The target is a CDGSH-type iron-binding zinc finger protein: MESFKDPGQIFAYGAAFASLAYALYTKWQVCSLSAKINHTIQKDNAKVVHSFDMEDLGNNETFCRCWKSKKFPYCDGAHNKHNKETGDNIGPLIIKQKAA

The starting binder is an antibody Fv: VH: EVQLLESGGGLVQPGGSLRLSCAASGFISPVSVLSWVRQAPGKGLEWVSSIGVSNGRIYYADSVKGRFTISRDNSKNTLYLQMNSLRAEDTAVYYCARRNIMYIIGGKGSVVWGQGTTVTVSS VL: QAVLTQPASLSASPGASASLTCTLRSGINVGDKSIYWYQQKPGSPPQYLLRYYSDSDKQQGSGVPSRFSGSKDASANAGILLISGLQSEDEADYYCMILRSKREVFGGGTKLTVL

Predicted complex (target, then binder):
Amino acid sequence: MESFKDPGQIFAYGAAFASLAYALYTKWQVCSLSAKINHTIQKDNAKVVHSFDMEDLGNNETFCRCWKSKKFPYCDGAHNKHNKETGDNIGPLIIKQKAA
Amino acid sequence: EVQLLESGGGLVQPGGSLRLSCAASGFISPVSVLSWVRQAPGKGLEWVSSIGVSNGRIYYADSVKGRFTISRDNSKNTLYLQMNSLRAEDTAVYYCARRNIMYIIGGKGSVVWGQGTTVTVSS
Amino acid sequence: QAVLTQPASLSASPGASASLTCTLRSGINVGDKSIYWYQQKPGSPPQYLLRYYSDSDKQQGSGVPSRFSGSKDASANAGILLISGLQSEDEADYYCMILRSKREVFGGGTKLTVL
Repeated sequence: MESFKDPGQIFAYGAAFASLAYALYTKWQVCSLSAKINHTIQKDNAKVVHSFDMEDLGNNETFCRCWKSKKFPYCDGAHNKHNKETGDNIGPLIIKQKAA
Repeated sequence: EVQLLESGGGLVQPGGSLRLSCAASGFISPVSVLSWVRQAPGKGLEWVSSIGVSNGRIYYADSVKGRFTISRDNSKNTLYLQMNSLRAEDTAVYYCARRNIMYIIGGKGSVVWGQGTTVTVSS
Repeated sequence: QAVLTQPASLSASPGASASLTCTLRSGINVGDKSIYWYQQKPGSPPQYLLRYYSDSDKQQGSGVPSRFSGSKDASANAGILLISGLQSEDEADYYCMILRSKREVFGGGTKLTVL
């Protein structure tokens, strides 16, 4: 291997490779975290599915779509902080029914 | 696990009043509906009233509407049933129940019943 | 016509299966309703058994054996509670319930006898 004649050059290539590998690793880690939508809700389940019967809902229900409400599944305004921090445009899901 | 304990039952004359209490031990989630269900001696279950924990929506059976009032004290984790203008047909064991309305697919259901409190309306 | 109709009684042998029906009134489609099932033994409060909406949308109560299962018979407009491998401890009253017009509606109950 001709590339190993100069000890300073070997060190420089090693440091450059390690720096690049670290940069790629940290970018991958950030992208993986920012790709997730659900960070906290029922993470021990393989898939999170919630079901409601319509008869149990009130005439005007407001549900979370940001996955960050402290009153999940109901909206508590957490989407506002999420939007400010990320530049996103999430709002709640509103379900209305005719009064009985 | 939530446990429910009813109290306030007793003997009362027709036209009288009683207030039932249901004390919950443990967490009552925002997706809960709290109900009163009664059972007359030797008869089946009859729903009386419900209240939603988060939305506060209240519903009554037609047989009790205008006479009974359901309410909840969040600070005491307690459900109430104020029963006025009591009739002989109101004689029953009164149960409180909690039902979660958000069903977790692949999860366990969670309807919890109390032990009941007996109301007897008799002269 | 009652909203929910259950037979007053049913008998079955130990080890056999019992099929308890909960028939909905004409004008209410069983396909649109979650069917709740409760067990009640003498002198005790009711206990939750299960909820059935569809094979992909159902729940078992905590501690309820898998030999209890729910289904629907669309042609009969009925919810069904199947109890397989009957044991003497299954002798109880069984109630179905649906939600209708924001109300909880119970059936009249079925007394299951295990002979």

Binder residues carry HC (heavy chain) or LC (light chain) and are numbered sequentially along each chain. Residues without a prefix are the target's.

The site combines a strand at V49 to S51, a greasy patch around F52, P73 and Y74, and an acidic cluster of D53, E55 and D56. All structures and binding effects here are predictions, not laboratory measurements. Each variant builds on the best design so far, the baseline.

## HC I104L

HC I104, in CDR-H3, rests against Q42. Does leucine make a weaker binder? Yes, it is predicted to be weaker. No reliable structure emerges, so a preference for isoleucine's branching is only a guess.

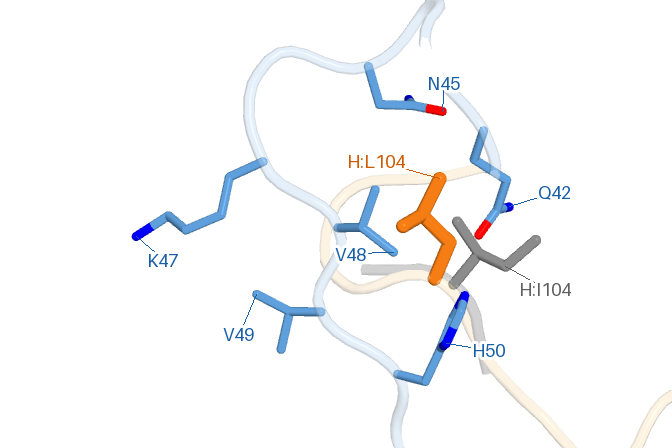
HC I104L near Q42 and V49, with the old side chain gray, the new one orange and target residues blue. Each close-up shows one of several predicted models, with close polar atoms joined by dashes; the discussion ignores those that don't recur across predictions.

## HC Y103W and LC L99D

HC Y103 pairs backbones with S51 and touches D53, while LC L99 in CDR-L3 meets E55. Does this variant bind less well than the baseline? Yes, far less well in the prediction, and its placement is uncertain. Tryptophan may be too bulky, or aspartate may repel E55.

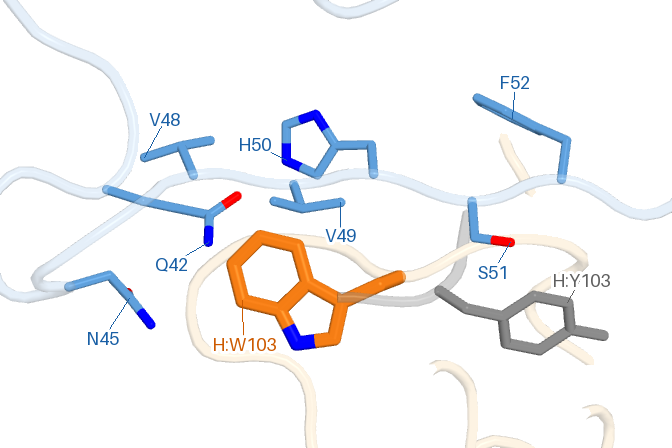
HC Y103W laid onto the earlier design's pose, near H50, S51 and F52.

## HC Y103R

What happens when arginine replaces that tyrosine beside S51 and D53? Predicted binding is about unchanged, so tyrosine stays. Arginine keeps the backbone bond and forms a salt bridge with D53, but LC R51 loses its own bridge there. The gain and loss may cancel.

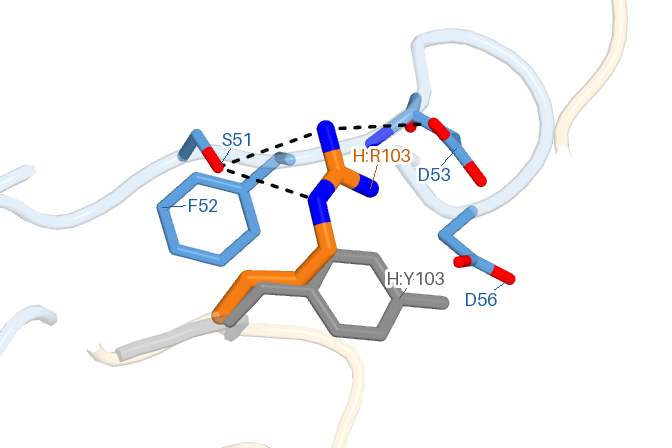
HC Y103R beside S51, F52, D53 and D56.

## LC R51G and LC D57K

Framework residue LC R51 bridges to D53, and LC D57 in CDR-L2 hydrogen-bonds to S51. Does replacing both damage binding? It does: modelled binding suffers. With no trustworthy structure, the loss of either polar contact is a plausible cause.

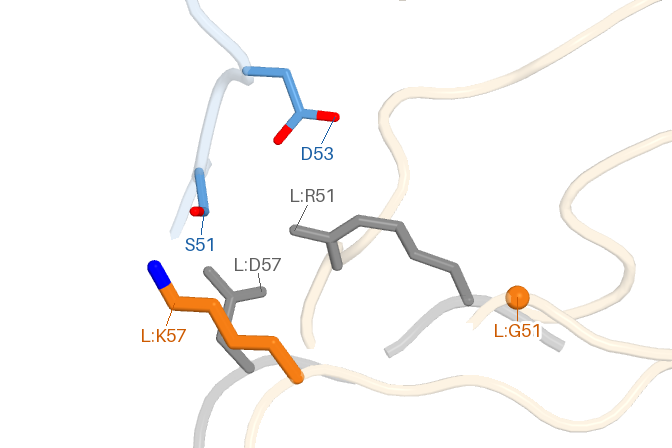
LC R51G and LC D57K near S51 and D53.

## HC S54Y

HC S54, in CDR-H2, lies against Y74. Is tyrosine likely to reinforce the interaction? Yes, it is predicted to, and this variant becomes the baseline. The partner is still Y74, which probably finds more surface on an aromatic ring. Elsewhere, LC K102 gains contact with A100.

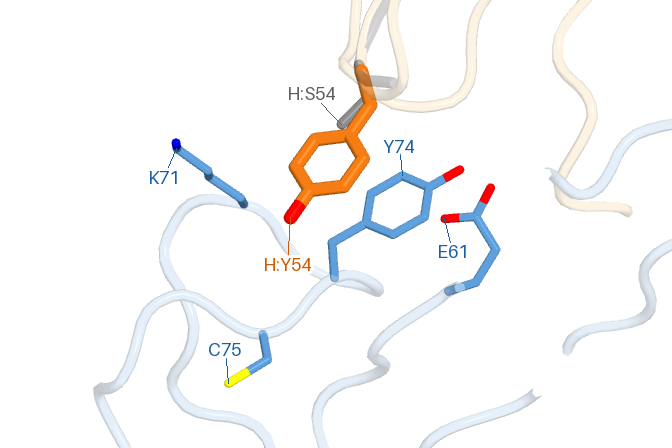
HC S54Y with E61, K71, Y74 and C75.

## LC D57F

LC D57 offers S51 a hydrogen bond. Would phenylalanine make the binder weaker? Yes, the model says weaker. The ring touches S51 but cannot make that bond, and HC Y103 loses its contacts with F52 and D53. Either loss could contribute.

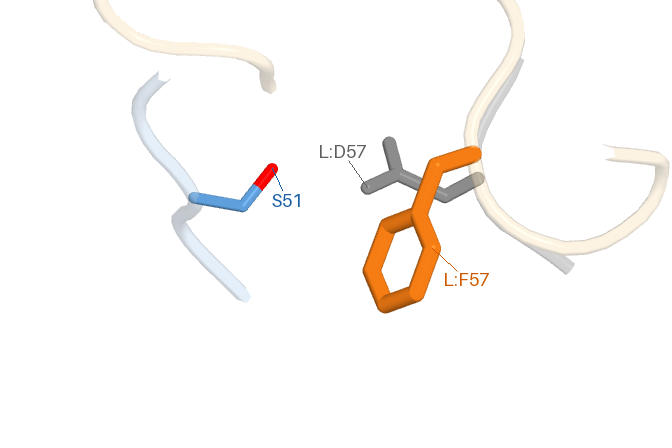
LC D57F next to S51.

## HC Y103G

In this baseline, HC Y103 touches S51 and F52 and hydrogen-bonds to D53 and D56. Does a glycine variant bind less well? Yes, computed binding falls sharply, and the complex cannot be placed reliably. Glycine removes the side chain and probably loosens the backbone that pairs with S51.

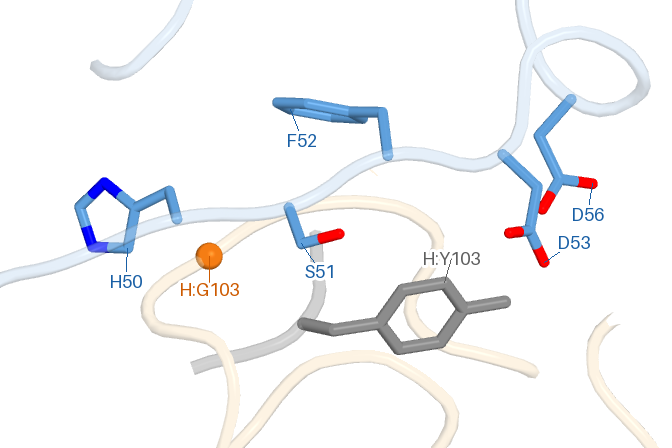
HC Y103G laid onto the earlier design's pose, near S51, F52, D53 and D56.

## LC K33H and LC Y36K

In CDR-L1, LC K33 bridges to E55, while LC Y36 only grazes D53 and D56. How does editing both affect binding? Predicted binding improves, and both edits join the baseline.

LC H33 has no lasting partner, and HC Y103 and HC R57 shed some contacts, but LC K36 forms a salt bridge with D53. That charge pairing may outweigh the losses, though this variant alone cannot divide the credit.

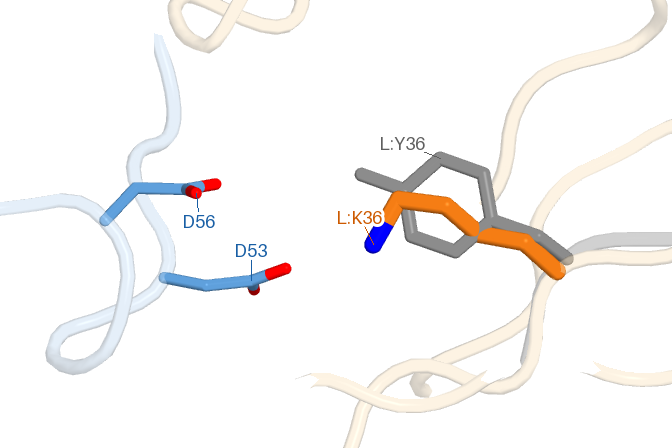
LC Y36K beside D53 and D56.

## LC K36Y

LC K36 now bridges to D53. Does restoring tyrosine harm binding? It does in the model, so lysine stays. Tyrosine scarcely reaches D53, although HC Y103 regains its hydrogen bond there. This reversal isolates the lysine as useful, probably because its charge suits the acidic cluster.

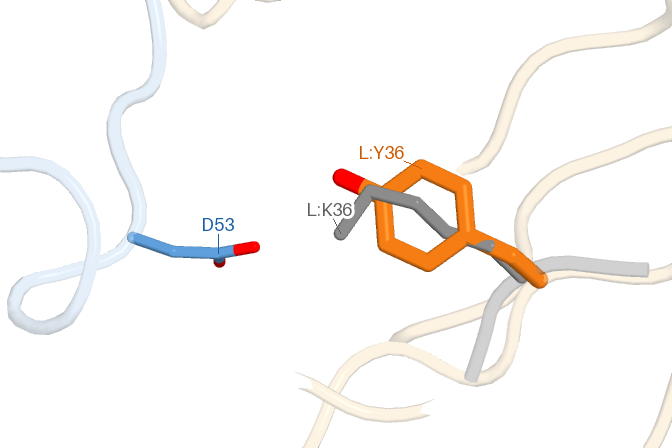
LC K36Y next to D53.

## HC Y103S

HC Y103 still lies along S51, backbone to backbone. Is serine likely to strengthen the interaction? No, it is predicted to undermine it badly, with no dependable structure. Serine has the same backbone bonding groups, which suggests that a substantial side chain matters too.

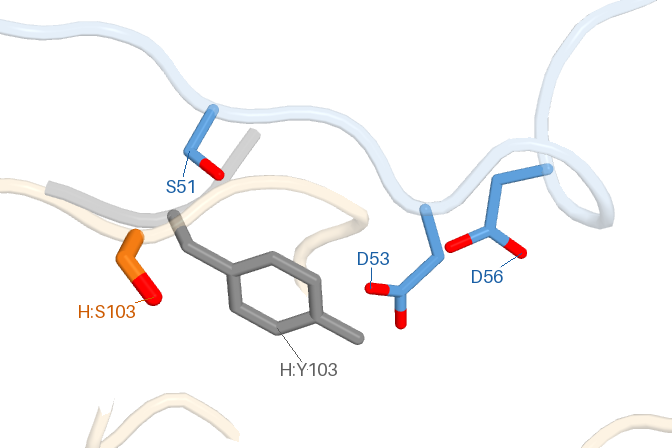
HC Y103S with S51, D53 and D56.

## HC M102Q and LC S101Y

HC M102 nestles among H50, F52 and P73, and the backbone of LC S101 bonds to E55. Do these edits make a weaker binder? Yes, a far weaker one by prediction.

Both positions keep their contacts, and glutamine adds a hydrogen bond to H50, so the contacts don't explain the drop. Burying a polar amide in a greasy patch may be costly, but the tyrosine could also be responsible.

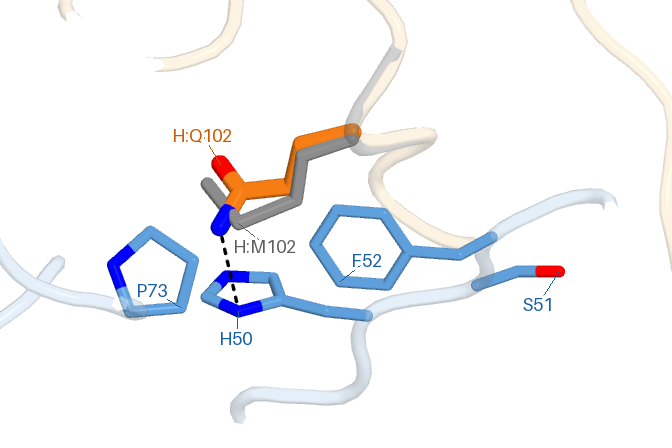
HC M102Q among H50, S51, F52 and P73.

## HC V31P and LC R51F

HC V31, in CDR-H1, touches P73 and Y74, while LC R51 pairs with D53. Does this variant bind less well than the baseline? Yes, it is expected to bind far less well.

Proline misses P73, and phenylalanine finds no stable partner. HC P30 also loses Y74, and HC N55 its bond to E61. A distorted loop, the missing charge or both could be to blame.

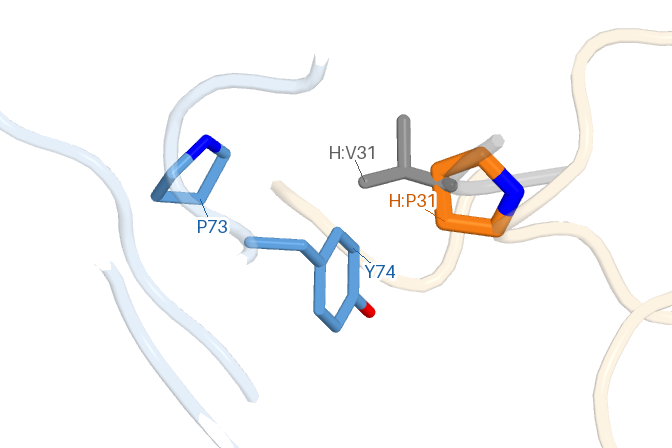
HC V31P beside P73 and Y74.

## LC S34D

LC S34 hydrogen-bonds to D53. What does aspartate do to binding here? Computed binding is about the same, and serine stays. Two negative charges now sit close together and the LC R51 bridge disappears, but new contacts elsewhere with N59, F52 and D53 may compensate.

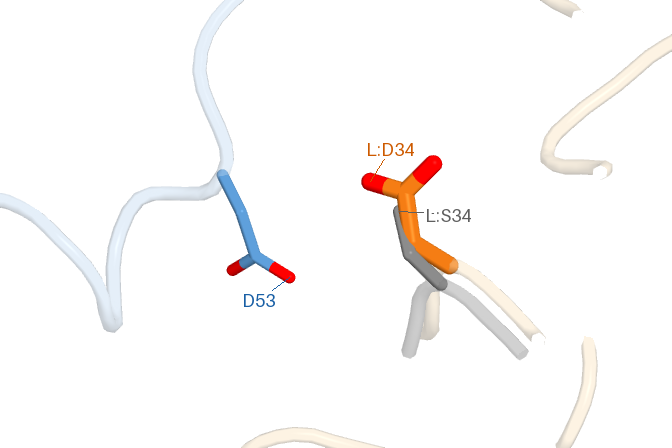
LC S34D next to D53.

## HC Y103G and LC K102L

HC Y103 pairs with S51, and LC K102 hydrogen-bonds to E55 and the backbone of L57. Does changing both damage binding? It does, severely in the prediction, leaving no credible bound structure. Glycine alone was already very costly, so leucine's share is unknown.

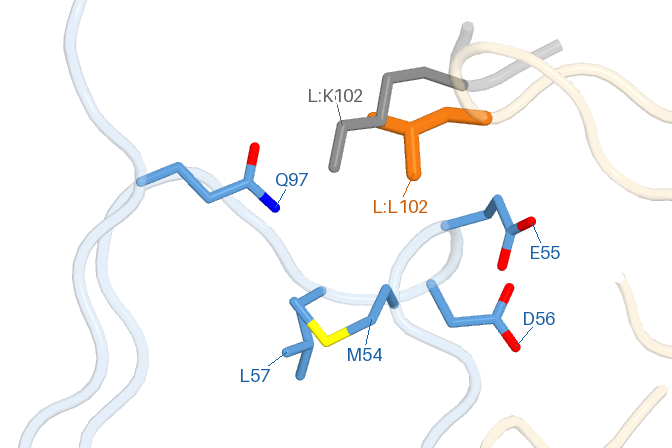
LC K102L near E55, L57 and Q97.

## HC V31T and LC L99F

HC V31 sits against P73 and Y74, and LC L99 against E55. Are these edits likely to reinforce the interaction? No, the model suggests they undermine it.

Threonine additionally reaches F52 and phenylalanine reaches D56, but LC K102 loses its backbone bond to E55. A hydroxyl may suit the greasy patch poorly, or the larger ring may disturb CDR-L3.

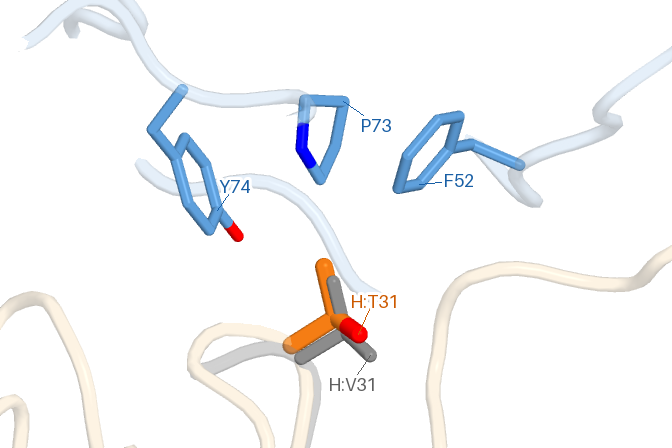
HC V31T with F52, P73 and Y74.

## HC Y54S and HC M102G

HC Y54 meets Y74, and HC M102 fits against H50, F52 and P73. Does shrinking both weaken the binder? Yes, predicted binding is far weaker.

Serine still touches Y74, but glycine hardly reaches the target, and LC K36 and LC R51 lose their bridges to D53. Serine was already the poorer option, and removing methionine's nonpolar bulk probably adds to the cost.

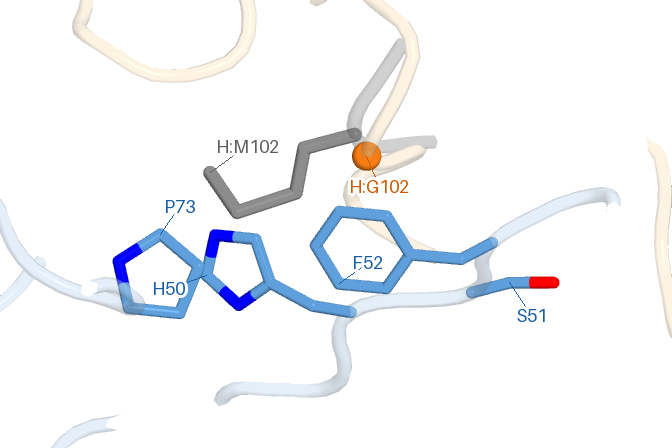
HC M102G near H50, S51, F52 and P73.

## HC Y103H and LC H33K

HC Y103 lies along S51, while LC H33 has no regular partner. Does this variant bind less well? No, it is predicted to bind better, and both edits are kept.

Histidine preserves the backbone pairing and hydrogen-bonds to D53, and the restored lysine bridges to E55. Either gain may drive the improvement, which comes even though LC K36 and LC R51 lose their bridges to D53.

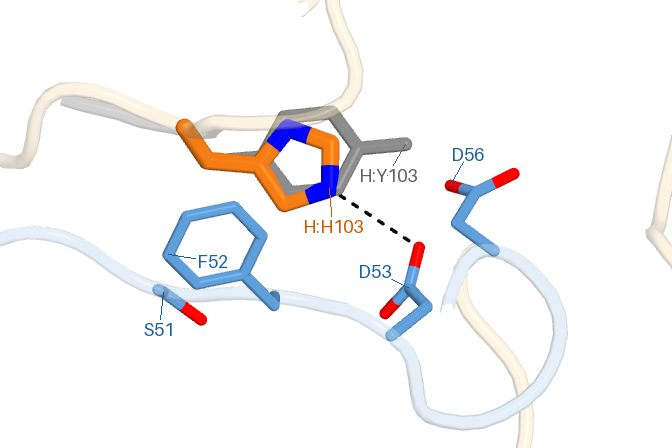
HC Y103H beside S51, F52, D53 and D56.

## What the target wants

The best design overall carries HC S54Y, HC Y103H and LC Y36K: VH: EVQLLESGGGLVQPGGSLRLSCAASGFISPVSVLSWVRQAPGKGLEWVSSIGVYNGRIYYADSVKGRFTISRDNSKNTLYLQMNSLRAEDTAVYYCARRNIMHIIGGKGSVVWGQGTTVTVSS VL: QAVLTQPASLSASPGASASLTCTLRSGINVGDKSIKWYQQKPGSPPQYLLRYYSDSDKQQGSGVPSRFSGSKDASANAGILLISGLQSEDEADYYCMILRSKREVFGGGTKLTVL

It is predicted to bind far better than the start, with moderate confidence in the modelled interface.

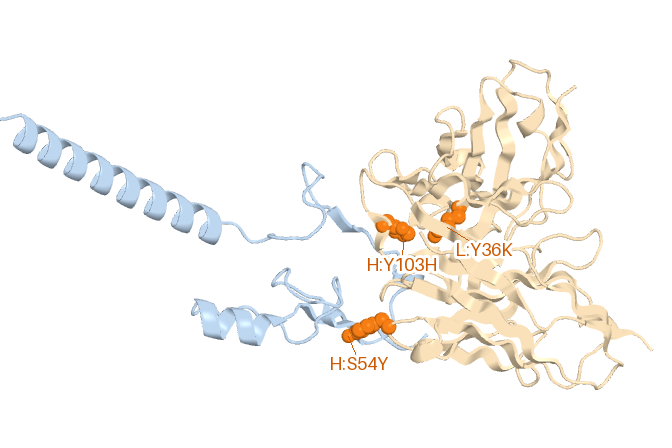
The final complex, with the target pale blue, the binder pale orange and side chains that differ from the start as orange spheres.

The predictions favor a CDR-H3 that pairs backbones with V49 and S51 through HC I105 and HC position 103, with isoleucine at HC 104. HC 103 wants a sizeable side chain that can hydrogen-bond: tyrosine and arginine fare alike, and histidine features in the best design.

Over F52, P73 and Y74, they favor nonpolar surface. The clearest case is tyrosine at HC 54, while support for HC M102 and HC V31 comes only from paired edits.

Around the acidic cluster and S51, they favor positive and hydrogen-bonding groups, with lysines at LC 33 and LC 36 and aspartate at LC 57, although no single salt bridge to D53 appears essential. The clearest things to avoid are glycine or serine at HC 103, leucine at HC 104 and phenylalanine at LC 57.